Student: The target is a DUF1825 domain-containing protein from Kyanoviridae: MSFLDSEYVRASLVDIHELQEDIYKDVMRFPHMTDTEKYEHISKLEELLEKQKIMYTRVALSDDPEAIQIKENIVDAAKMLGVPGEVDPGTLFDSMYQTITRLKGMLEETLDD

The starting antibody Fv, numbered sequentially along each chain, is: VH: EVQLVESGGGLVQPGGSLRLSCAASGLYLFIDDMRWVRQAPGKGLEWVSLIGLRDETDYADSVKGRFIISRHNSKNILYLQMNSLRAEDTAVYFCARAFLGGILDVWGQGTAVTVSA VL: DIQLTQSPSFLSASVGDRVTITCRASQGIYNMLAWYQQKPGRAPKLLIYAASTLESGVPSRFSGSGSGTVFTLTISSLQPEDFATYYCQQEYTDPTTFGQGTKLEIK

Backbone model:
């Protein structure tokens, strides 16, 4: 009955929230990370983006209060993780993808040296 | 609307037990890190216990072995079982959500516990 | 455990004053520090996280700064509703630790 009755949905939400916590701690210390640590951080961002997109698609057609809260959590966490500006849900994932692509490019240039 | 409401406080003798409850609405405990924080009369804030996303728990040294944090995910209630109570456990007890694992952005209004002979 | 020491412990000021409260950590915590306001008989309220980011709905007269081990909370023009106790809290690691508090009273 409830959107949260699915064990798949519940497990995916726990994974998303765990990644958000891990990434938040990484973001706060990012300037002090090694190149290896930065690469691992970017890999977590990619995993988070993929999981959030799948979850958002799954909840997009639901008007359940639970689904609305999941949408809001994704946006709120992105703001706290440092996604620039007043990003709305419609552009959030594009902004995250562009950020990830840019960070990967910067690391690849560093490794060539 | 996000809300946490504590209950279960009261007057108890040393050596006694109480179970505090924290009912959550507008948030889901199974996907949030939760904390108990207490404040003795006229004193500052003191962390008591935490429960994390995968039910990992930790406790302040002053309560370890006496207090047990738990949650009932389907009822959306956080608990603190307090055993072997001492006078120094007298405080207002708050539950709080630790957003992103460290930001205490939602607090309950607290429930008072008095441990007195 | 990370110890947080606030100064001053007590501050008396007038409406309109600029006030500054300092929090010192026993080790580096990057910018992972939050500030809370607590009025008597009430729960703490989050003001600032990540050293300098205002929580939604917090007046712009509140600001935070610092990184590493020294952090400040500033109220640029004190209002009557700002008389309260202020706590810092480190977000960096478990266990959660708080400063001892700074009580701000009207002069």
């Amino acid at each position: 009955m409830s959107f949260l009755d699915s064990e798949y949905v519940r497990a995916s939400l726990v994974d998303i929230h765990e990644l958000q916590e891990d990434i938040y701690k990484d973001v706060m210390r990012f300037p002090h990370m090694t190149d290896t640590e930065k690469y691992e951080h970017i890999s977590k961002l990619e995993e988070l983006l993929e999981k959030q997109k799948i979850m958002y698609t799954r909840v997009a057609l639901s008007d359940d209060p639970e689904a609305i809260q999941i949408k809001e959590n994704i946006v709120d966490a992105a703001k706290m993780l440092g996604v620039p500006g007043e990003v709305d849900p419609g552009t959030l994932f594009d902004s995250m993808y562009q950020t990830i692509t840019r960070l990967k490019g910067m690391l690849e240039e560093t490794l060539d040296d | 609307e996000v809300q946490l409401v504590e209950s279960g406080g009261g007057l108890v003798q040393p050596g006694g037990s109480l179970r505090l409850s924290c009912a959550a609405s507008g948030l889901y405990l199974f996907i949030d890190d939760m904390r108990w924080v207490r404040q003795a009369p006229g004193k500052g804030l003191e962390w008591v216990s935490l429960i994390g996303l995968r039910d990992e728990t930790d406790y302040a040294d002053s309560v370890k072995g006496r207090f047990i944090i738990s949650r009932h995910n389907s009822k959306n209630i956080l608990y603190l079982q307090m055993n072997s109570l001492r006078a120094e456990d007298t405080a207002v007890y708050f539950c709080a959500r630790a957003f992103l694992g460290g930001i205490l952005d939602v607090w309950g209004q607290g429930t008072a516990v008095t441990v007195s002979a | 455990d990370i110890q947080l020491t606030q100064s001053p412990s007590f501050l008396s000021a007038s409406v309109g004053d600029r006030v500054t409260i300092t929090c010192r950590a026993s080790q580096g915590i990057y910018n992972m520090l939050a500030w809370y306001q607590q009025k008597p008989g009430r729960a703490p309220k989050l003001l600032i996280y990540a050293a300098s980011t205002l929580e939604s709905g917090v007046p712009s007269r509140f600001s935070g700064s610092g990184s590493g081990t020294v952090f400040t909370l500033t109220i640029s023009s004190l209002q009557p509703e700002d008389f309260a106790t202020y706590y810092c809290q480190q977000e960096y690691t478990d266990p959660t630790t708080f400063g001892q508090g700074t009580k701000l009273e009207i002069k």

Tutor: All the structures and effects we discuss are model predictions, untested by experiment.

Student: What does light-chain Y30K do?

Tutor: The tyrosine rests against target R29 and H32. With lysine there, the mutant is predicted to bind much more weakly, and it has no reliable modelled position on the target. Probably the ring provides useful packing, while a positive charge is unwelcome beside an arginine.

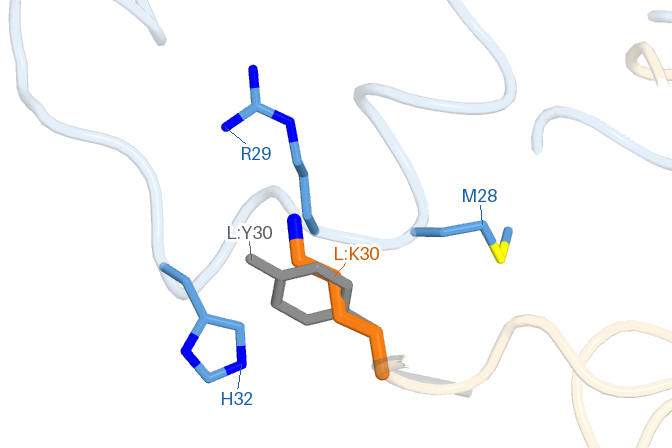
Light-chain Y30K is overlaid on the parent's pose, with the old side chain gray, the new one orange, and target M28, R29 and H32 blue. In every panel, a dashed line is a polar contact in that particular model; only those that persist from model to model count as bonds in the text.

Student: And light-chain Y49W?

Tutor: This framework tyrosine contacts target M80. The prediction is that the mutant binds more weakly. Its placement is uncertain, so I can only infer that the larger ring fits poorly beside the methionine.

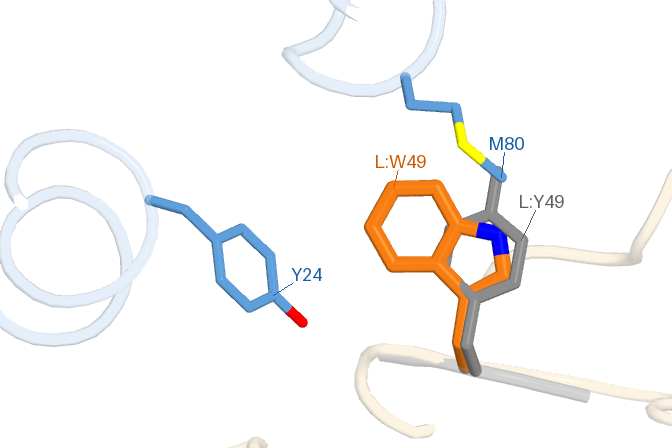
Light-chain Y49W is shown with target Y24 and M80.

Student: What about light-chain A50W?

Tutor: The alanine, in CDR-L2, just grazes target Y24 and M28. The tryptophan mutant is predicted to bind far more weakly. No dependable contacts emerge, but a methyl group that already reaches the target suggests little room for a double ring.

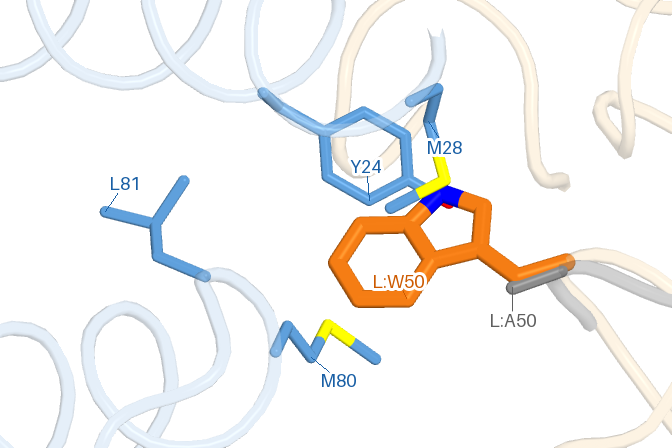
Light-chain A50W is overlaid on the parent's pose beside target Y24, M28, M80 and L81.

Student: How does heavy-chain L100S fare?

Tutor: This CDR-H3 leucine lies against target Q20, Y24 and M80. With serine, the antibody is predicted to bind much more weakly. The new arrangement is unclear, though a small polar side chain would probably leave that largely nonpolar patch uncovered.

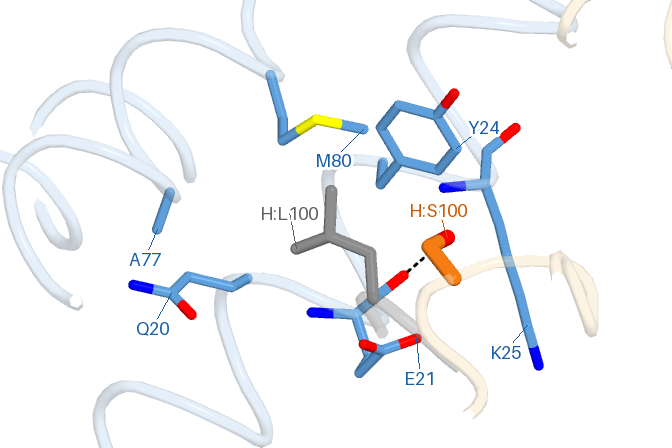
Heavy-chain L100S appears among target Q20, E21, Y24, K25, A77 and M80.

Student: And heavy-chain L53G?

Tutor: Here a CDR-H2 leucine meets target H17, E18 and E21, along a helix. The mutant is predicted to bind far more weakly and cannot be placed with confidence. Glycine removes the side chain that covers the helix surface, and it may also loosen the loop.

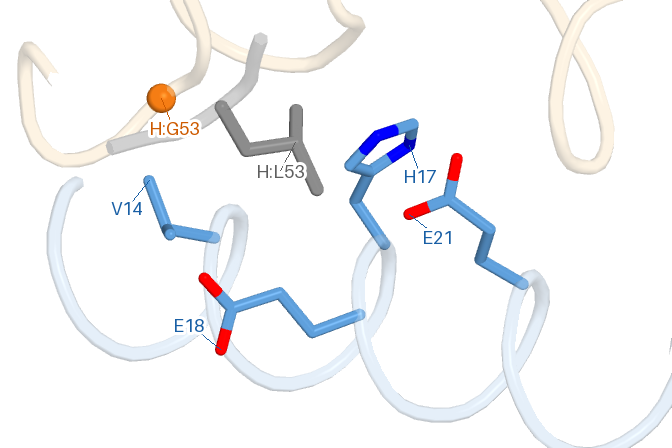
Heavy-chain L53G is drawn with target V14, H17, E18 and E21.

Student: What happens with heavy-chain I103F?

Tutor: The isoleucine, in CDR-H3, touches target Y24 and M80. The phenylalanine version is predicted to bind much more weakly. Its contacts are unresolved, but since both residues are hydrophobic, the likely problem is the ring's size or flat shape. The starting design is still the parent.

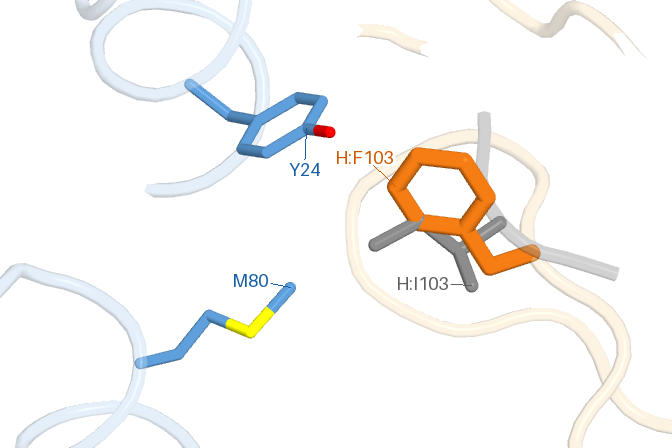
Heavy-chain I103F is seen beside target Y24 and M80.

Student: What does heavy-chain F99K do?

Tutor: This CDR-H3 phenylalanine sits against target A77 and M80. The mutant is predicted to bind more tightly and becomes the parent. Lysine keeps the contact with target M80, and CDR-H1 shifts. Heavy-chain Y28 leaves target L4 for P65 and forms a backbone hydrogen bond to target Q69. Heavy-chain I31 trades target L13 for L4, and heavy-chain F30 loses target V14. Lysine's hydrocarbon stem may supply enough packing, while removing the ring may let the loops settle differently.

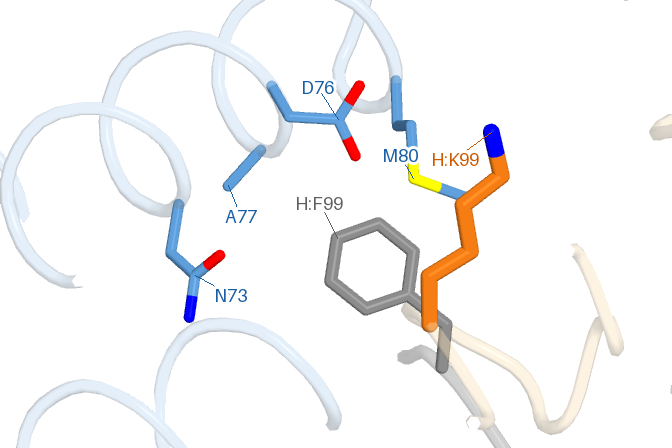
Heavy-chain F99K is shown with target N73, D76, A77 and M80.

Student: On that parent, what about heavy-chain L53Y?

Tutor: The leucine now contacts target V14 and H17. With tyrosine, the antibody is predicted to bind much more weakly. The ring keeps both neighbours and adds target E18, so lost contacts do not explain this. Given the glycine result, the site may need a side chain of intermediate size.

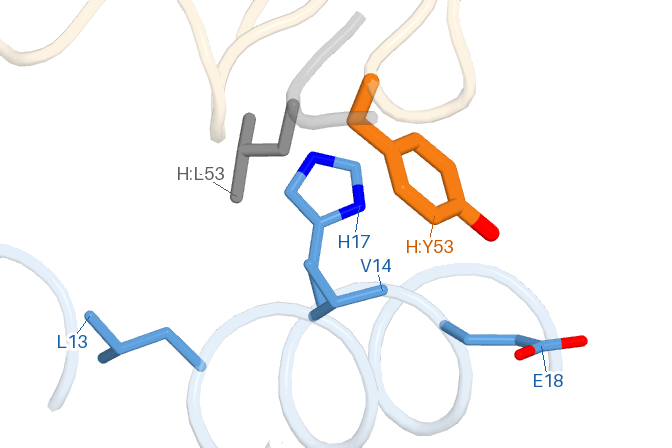
Heavy-chain L53Y appears with target L13, V14, H17 and E18.

Student: And light-chain E91D?

Tutor: This CDR-L3 glutamate hydrogen-bonds to target Y24. Predicted binding is essentially unchanged, and the parent stays. The shorter aspartate loses the bond and only brushes target K25, while light-chain Y30 loses contact with target H32. That suggests neither interaction is essential here.

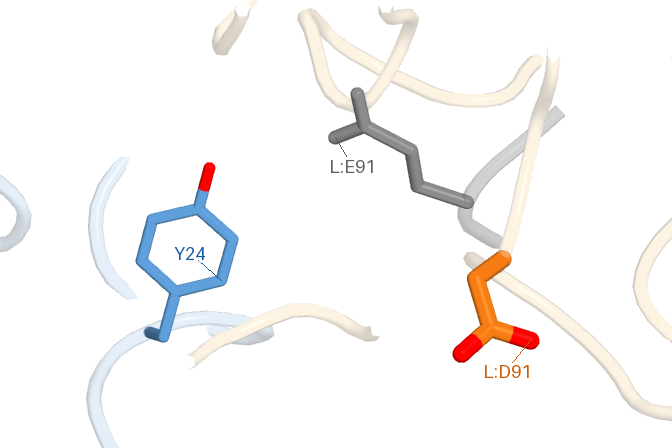
Light-chain E91D is drawn beside target Y24.

Student: How does heavy-chain L100S behave in the current parent?

Tutor: The leucine now nestles among target Q20, E21, Y24, A77, M80 and L81. Again the serine mutant is predicted to bind far more weakly, with no trustworthy pose. Leucine seems to fill a hydrophobic hollow between helices, which serine is too small and polar to do.

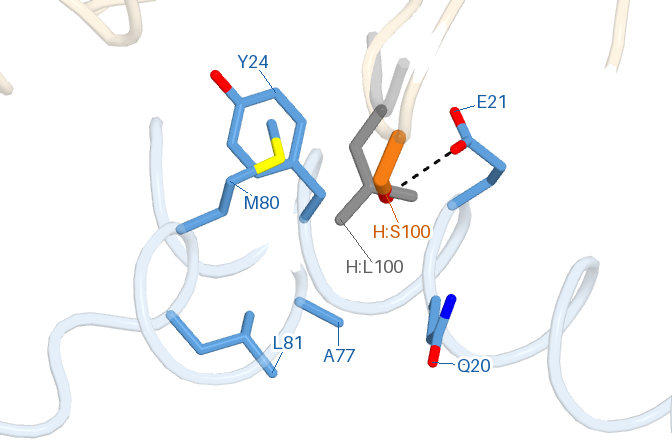
Heavy-chain L100S is shown among target Q20, E21, Y24, A77, M80 and L81.

Student: What about heavy-chain L27Y?

Tutor: This CDR-H1 leucine makes only glancing contact with target Q69. The mutant is predicted to bind more weakly, although tyrosine lies more fully against that glutamine. The contacts offer no explanation; perhaps the loop accommodates the ring poorly.

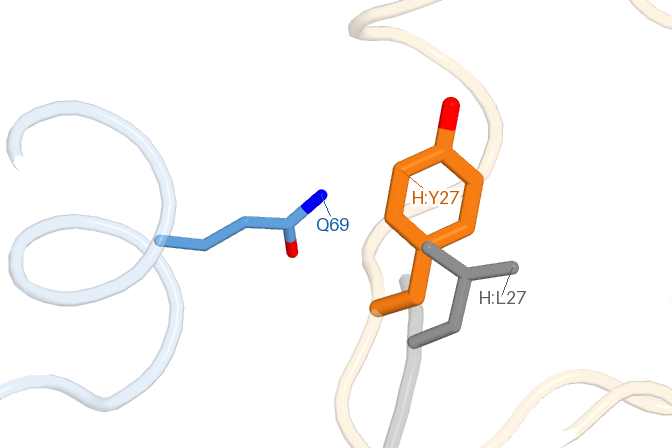
Heavy-chain L27Y is seen next to target Q69.

Student: And heavy-chain L53V?

Tutor: The parent's leucine touches target V14 and H17, and the valine mutant is predicted to bind more weakly. Valine keeps both partners but, being shorter and branched nearer the backbone, may fit them less snugly. It costs less than glycine or tyrosine, consistent with a preference for a medium-sized aliphatic residue.

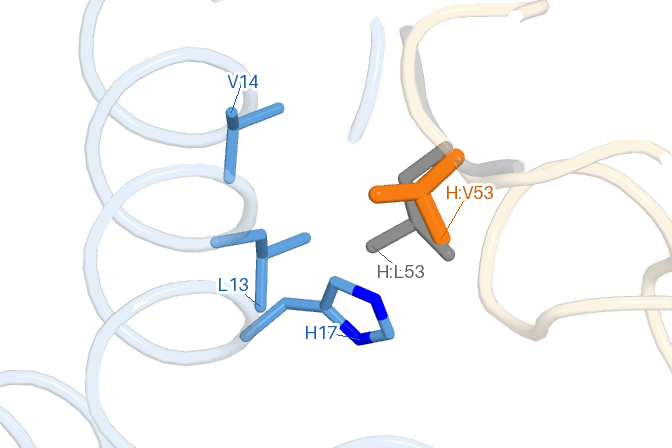
Heavy-chain L53V appears with target L13, V14 and H17.

Student: What do heavy-chain I31L and light-chain N31I do together?

Tutor: The heavy-chain isoleucine contacts target L4, E66, Q69 and I70, and the light-chain asparagine, in CDR-L1, contacts target M28. This double mutant is predicted to bind more tightly, so both mutations join the parent. The new leucine keeps target E66, Q69 and I70 but leaves L4, and the new isoleucine stays on target M28. A nonpolar residue may suit that methionine better, and leucine's branching may fit its own site better, but neither mutation can be credited separately.

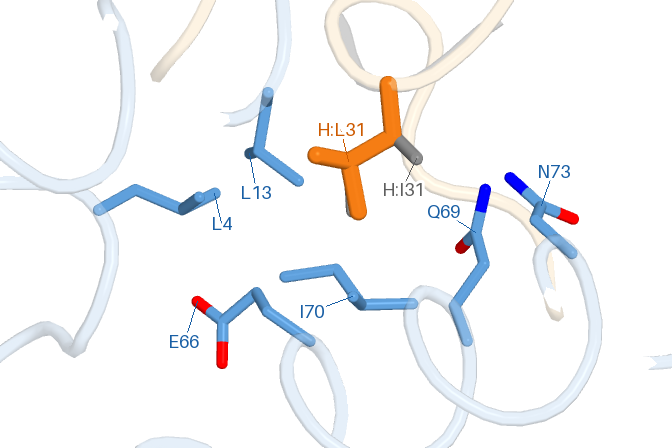
Heavy-chain I31L is drawn with target L4, L13, E66, Q69, I70 and N73.

Student: How does heavy-chain L100Y fare?

Tutor: The leucine is still surrounded by target Q20, E21, Y24, A77, M80 and L81. The mutant is predicted to bind much more weakly. Tyrosine loses target L81, reaches H17, and hydrogen-bonds to target Q20 and the backbone of N73. Those bonds apparently cannot make up for a poorer fit. Together with serine, this suggests that both leucine's shape and its nonpolar character matter.

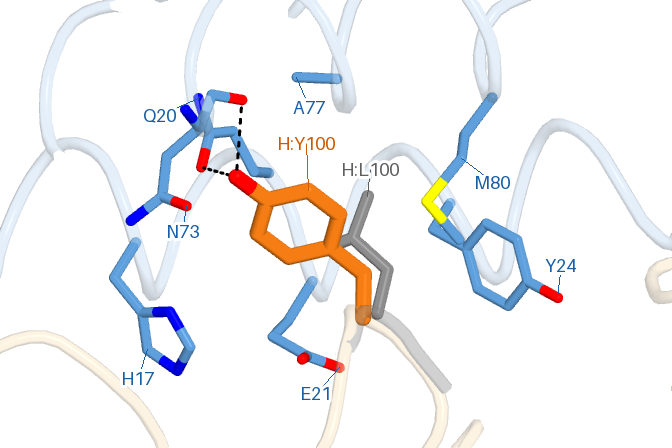
Heavy-chain L100Y is shown among target H17, Q20, E21, Y24, N73, A77 and M80.

Student: What happens with heavy-chain D32H?

Tutor: This CDR-H1 aspartate hydrogen-bonds to target Q69 and N73. With histidine, the antibody is predicted to bind more tightly, making it the new parent. Histidine retains only the bond to target Q69. Meanwhile, the backbone of heavy-chain G26 gains a bond to that glutamine, and heavy-chain L31 loses target E66. The benefit may come from a better-seated loop, or from no longer partly burying a negative charge.

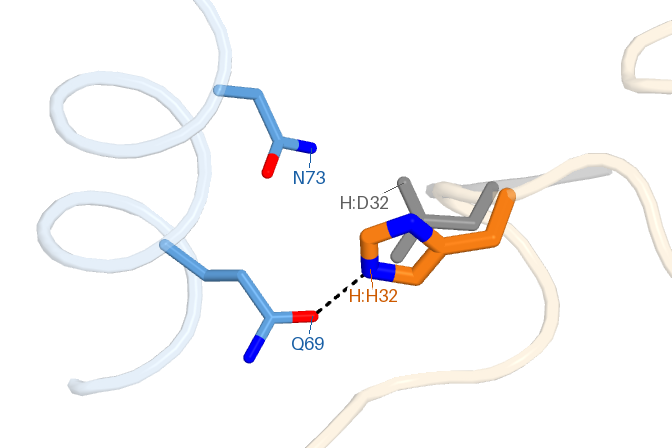
Heavy-chain D32H appears beside target Q69 and N73.

Student: And heavy-chain F30I?

Tutor: The phenylalanine, also in CDR-H1, leans on target L4 and E66. The mutant is predicted to bind about as tightly as the parent and is not carried forward. Isoleucine contacts target R10 instead, while heavy-chain L31 picks up target L4, which may compensate for the missing ring.

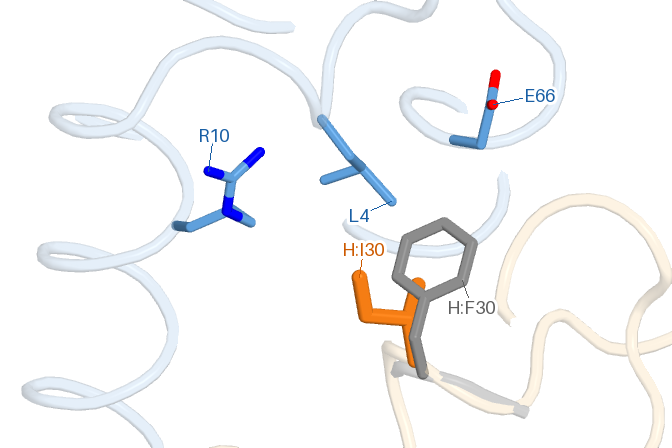
Heavy-chain F30I is drawn with target L4, R10 and E66.

Student: Which design is best overall?

Tutor: The one carrying heavy-chain I31L, D32H and F99K with light-chain N31I. It is predicted to bind much more tightly than the starting design, and its interface is modelled with confidence.

Its sequence is: VH: EVQLVESGGGLVQPGGSLRLSCAASGLYLFLHDMRWVRQAPGKGLEWVSLIGLRDETDYADSVKGRFIISRHNSKNILYLQMNSLRAEDTAVYFCARAKLGGILDVWGQGTAVTVSA VL: DIQLTQSPSFLSASVGDRVTITCRASQGIYIMLAWYQQKPGRAPKLLIYAASTLESGVPSRFSGSGSGTVFTLTISSLQPEDFATYYCQQEYTDPTTFGQGTKLEIK

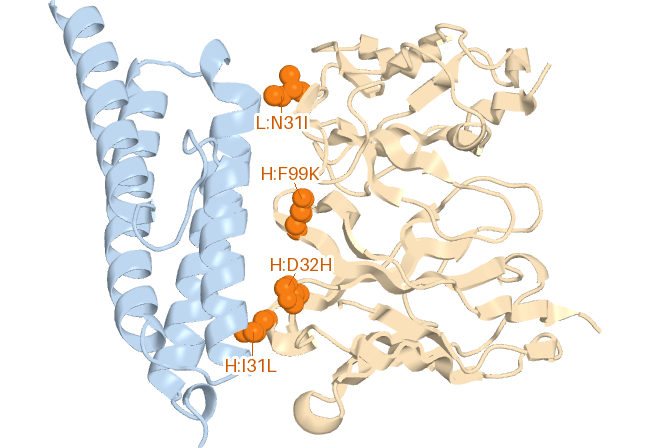
The whole final complex shows the target in pale blue and the antibody in pale orange, with the side chains that differ from the start as orange spheres.

Student: So what does this target want from a binder?

Tutor: The predictions favor well-fitted aliphatic side chains against its helices. The clearest cases are leucine at heavy-chain 100, among target Y24, A77, M80 and L81, and leucine at heavy-chain 53, against target H17. Around these, they favor light-chain Y30 against target R29 and H32, light-chain Y49 against target M80, and the small light-chain A50 beside target M28. Lysine is preferred to phenylalanine at heavy-chain 99, and heavy-chain L31 and light-chain I31 are favored as a pair.

Among polar contacts, the favored design holds target Q69 through heavy-chain H32 and the backbones of heavy-chain G26 and Y28. Heavy-chain R54 also forms a salt bridge with target E18, though no mutant probes its value. Heavy-chain 30 tolerates isoleucine, and light-chain 91 tolerates aspartate.

The predictions argue against shrinking either key leucine, placing lysine at light-chain 30, or introducing bulkier aromatics at heavy-chain 27, 53, 100 and 103 or light-chain 49 and 50. On this surface, they appear to favor a side chain that fits over one that simply touches more.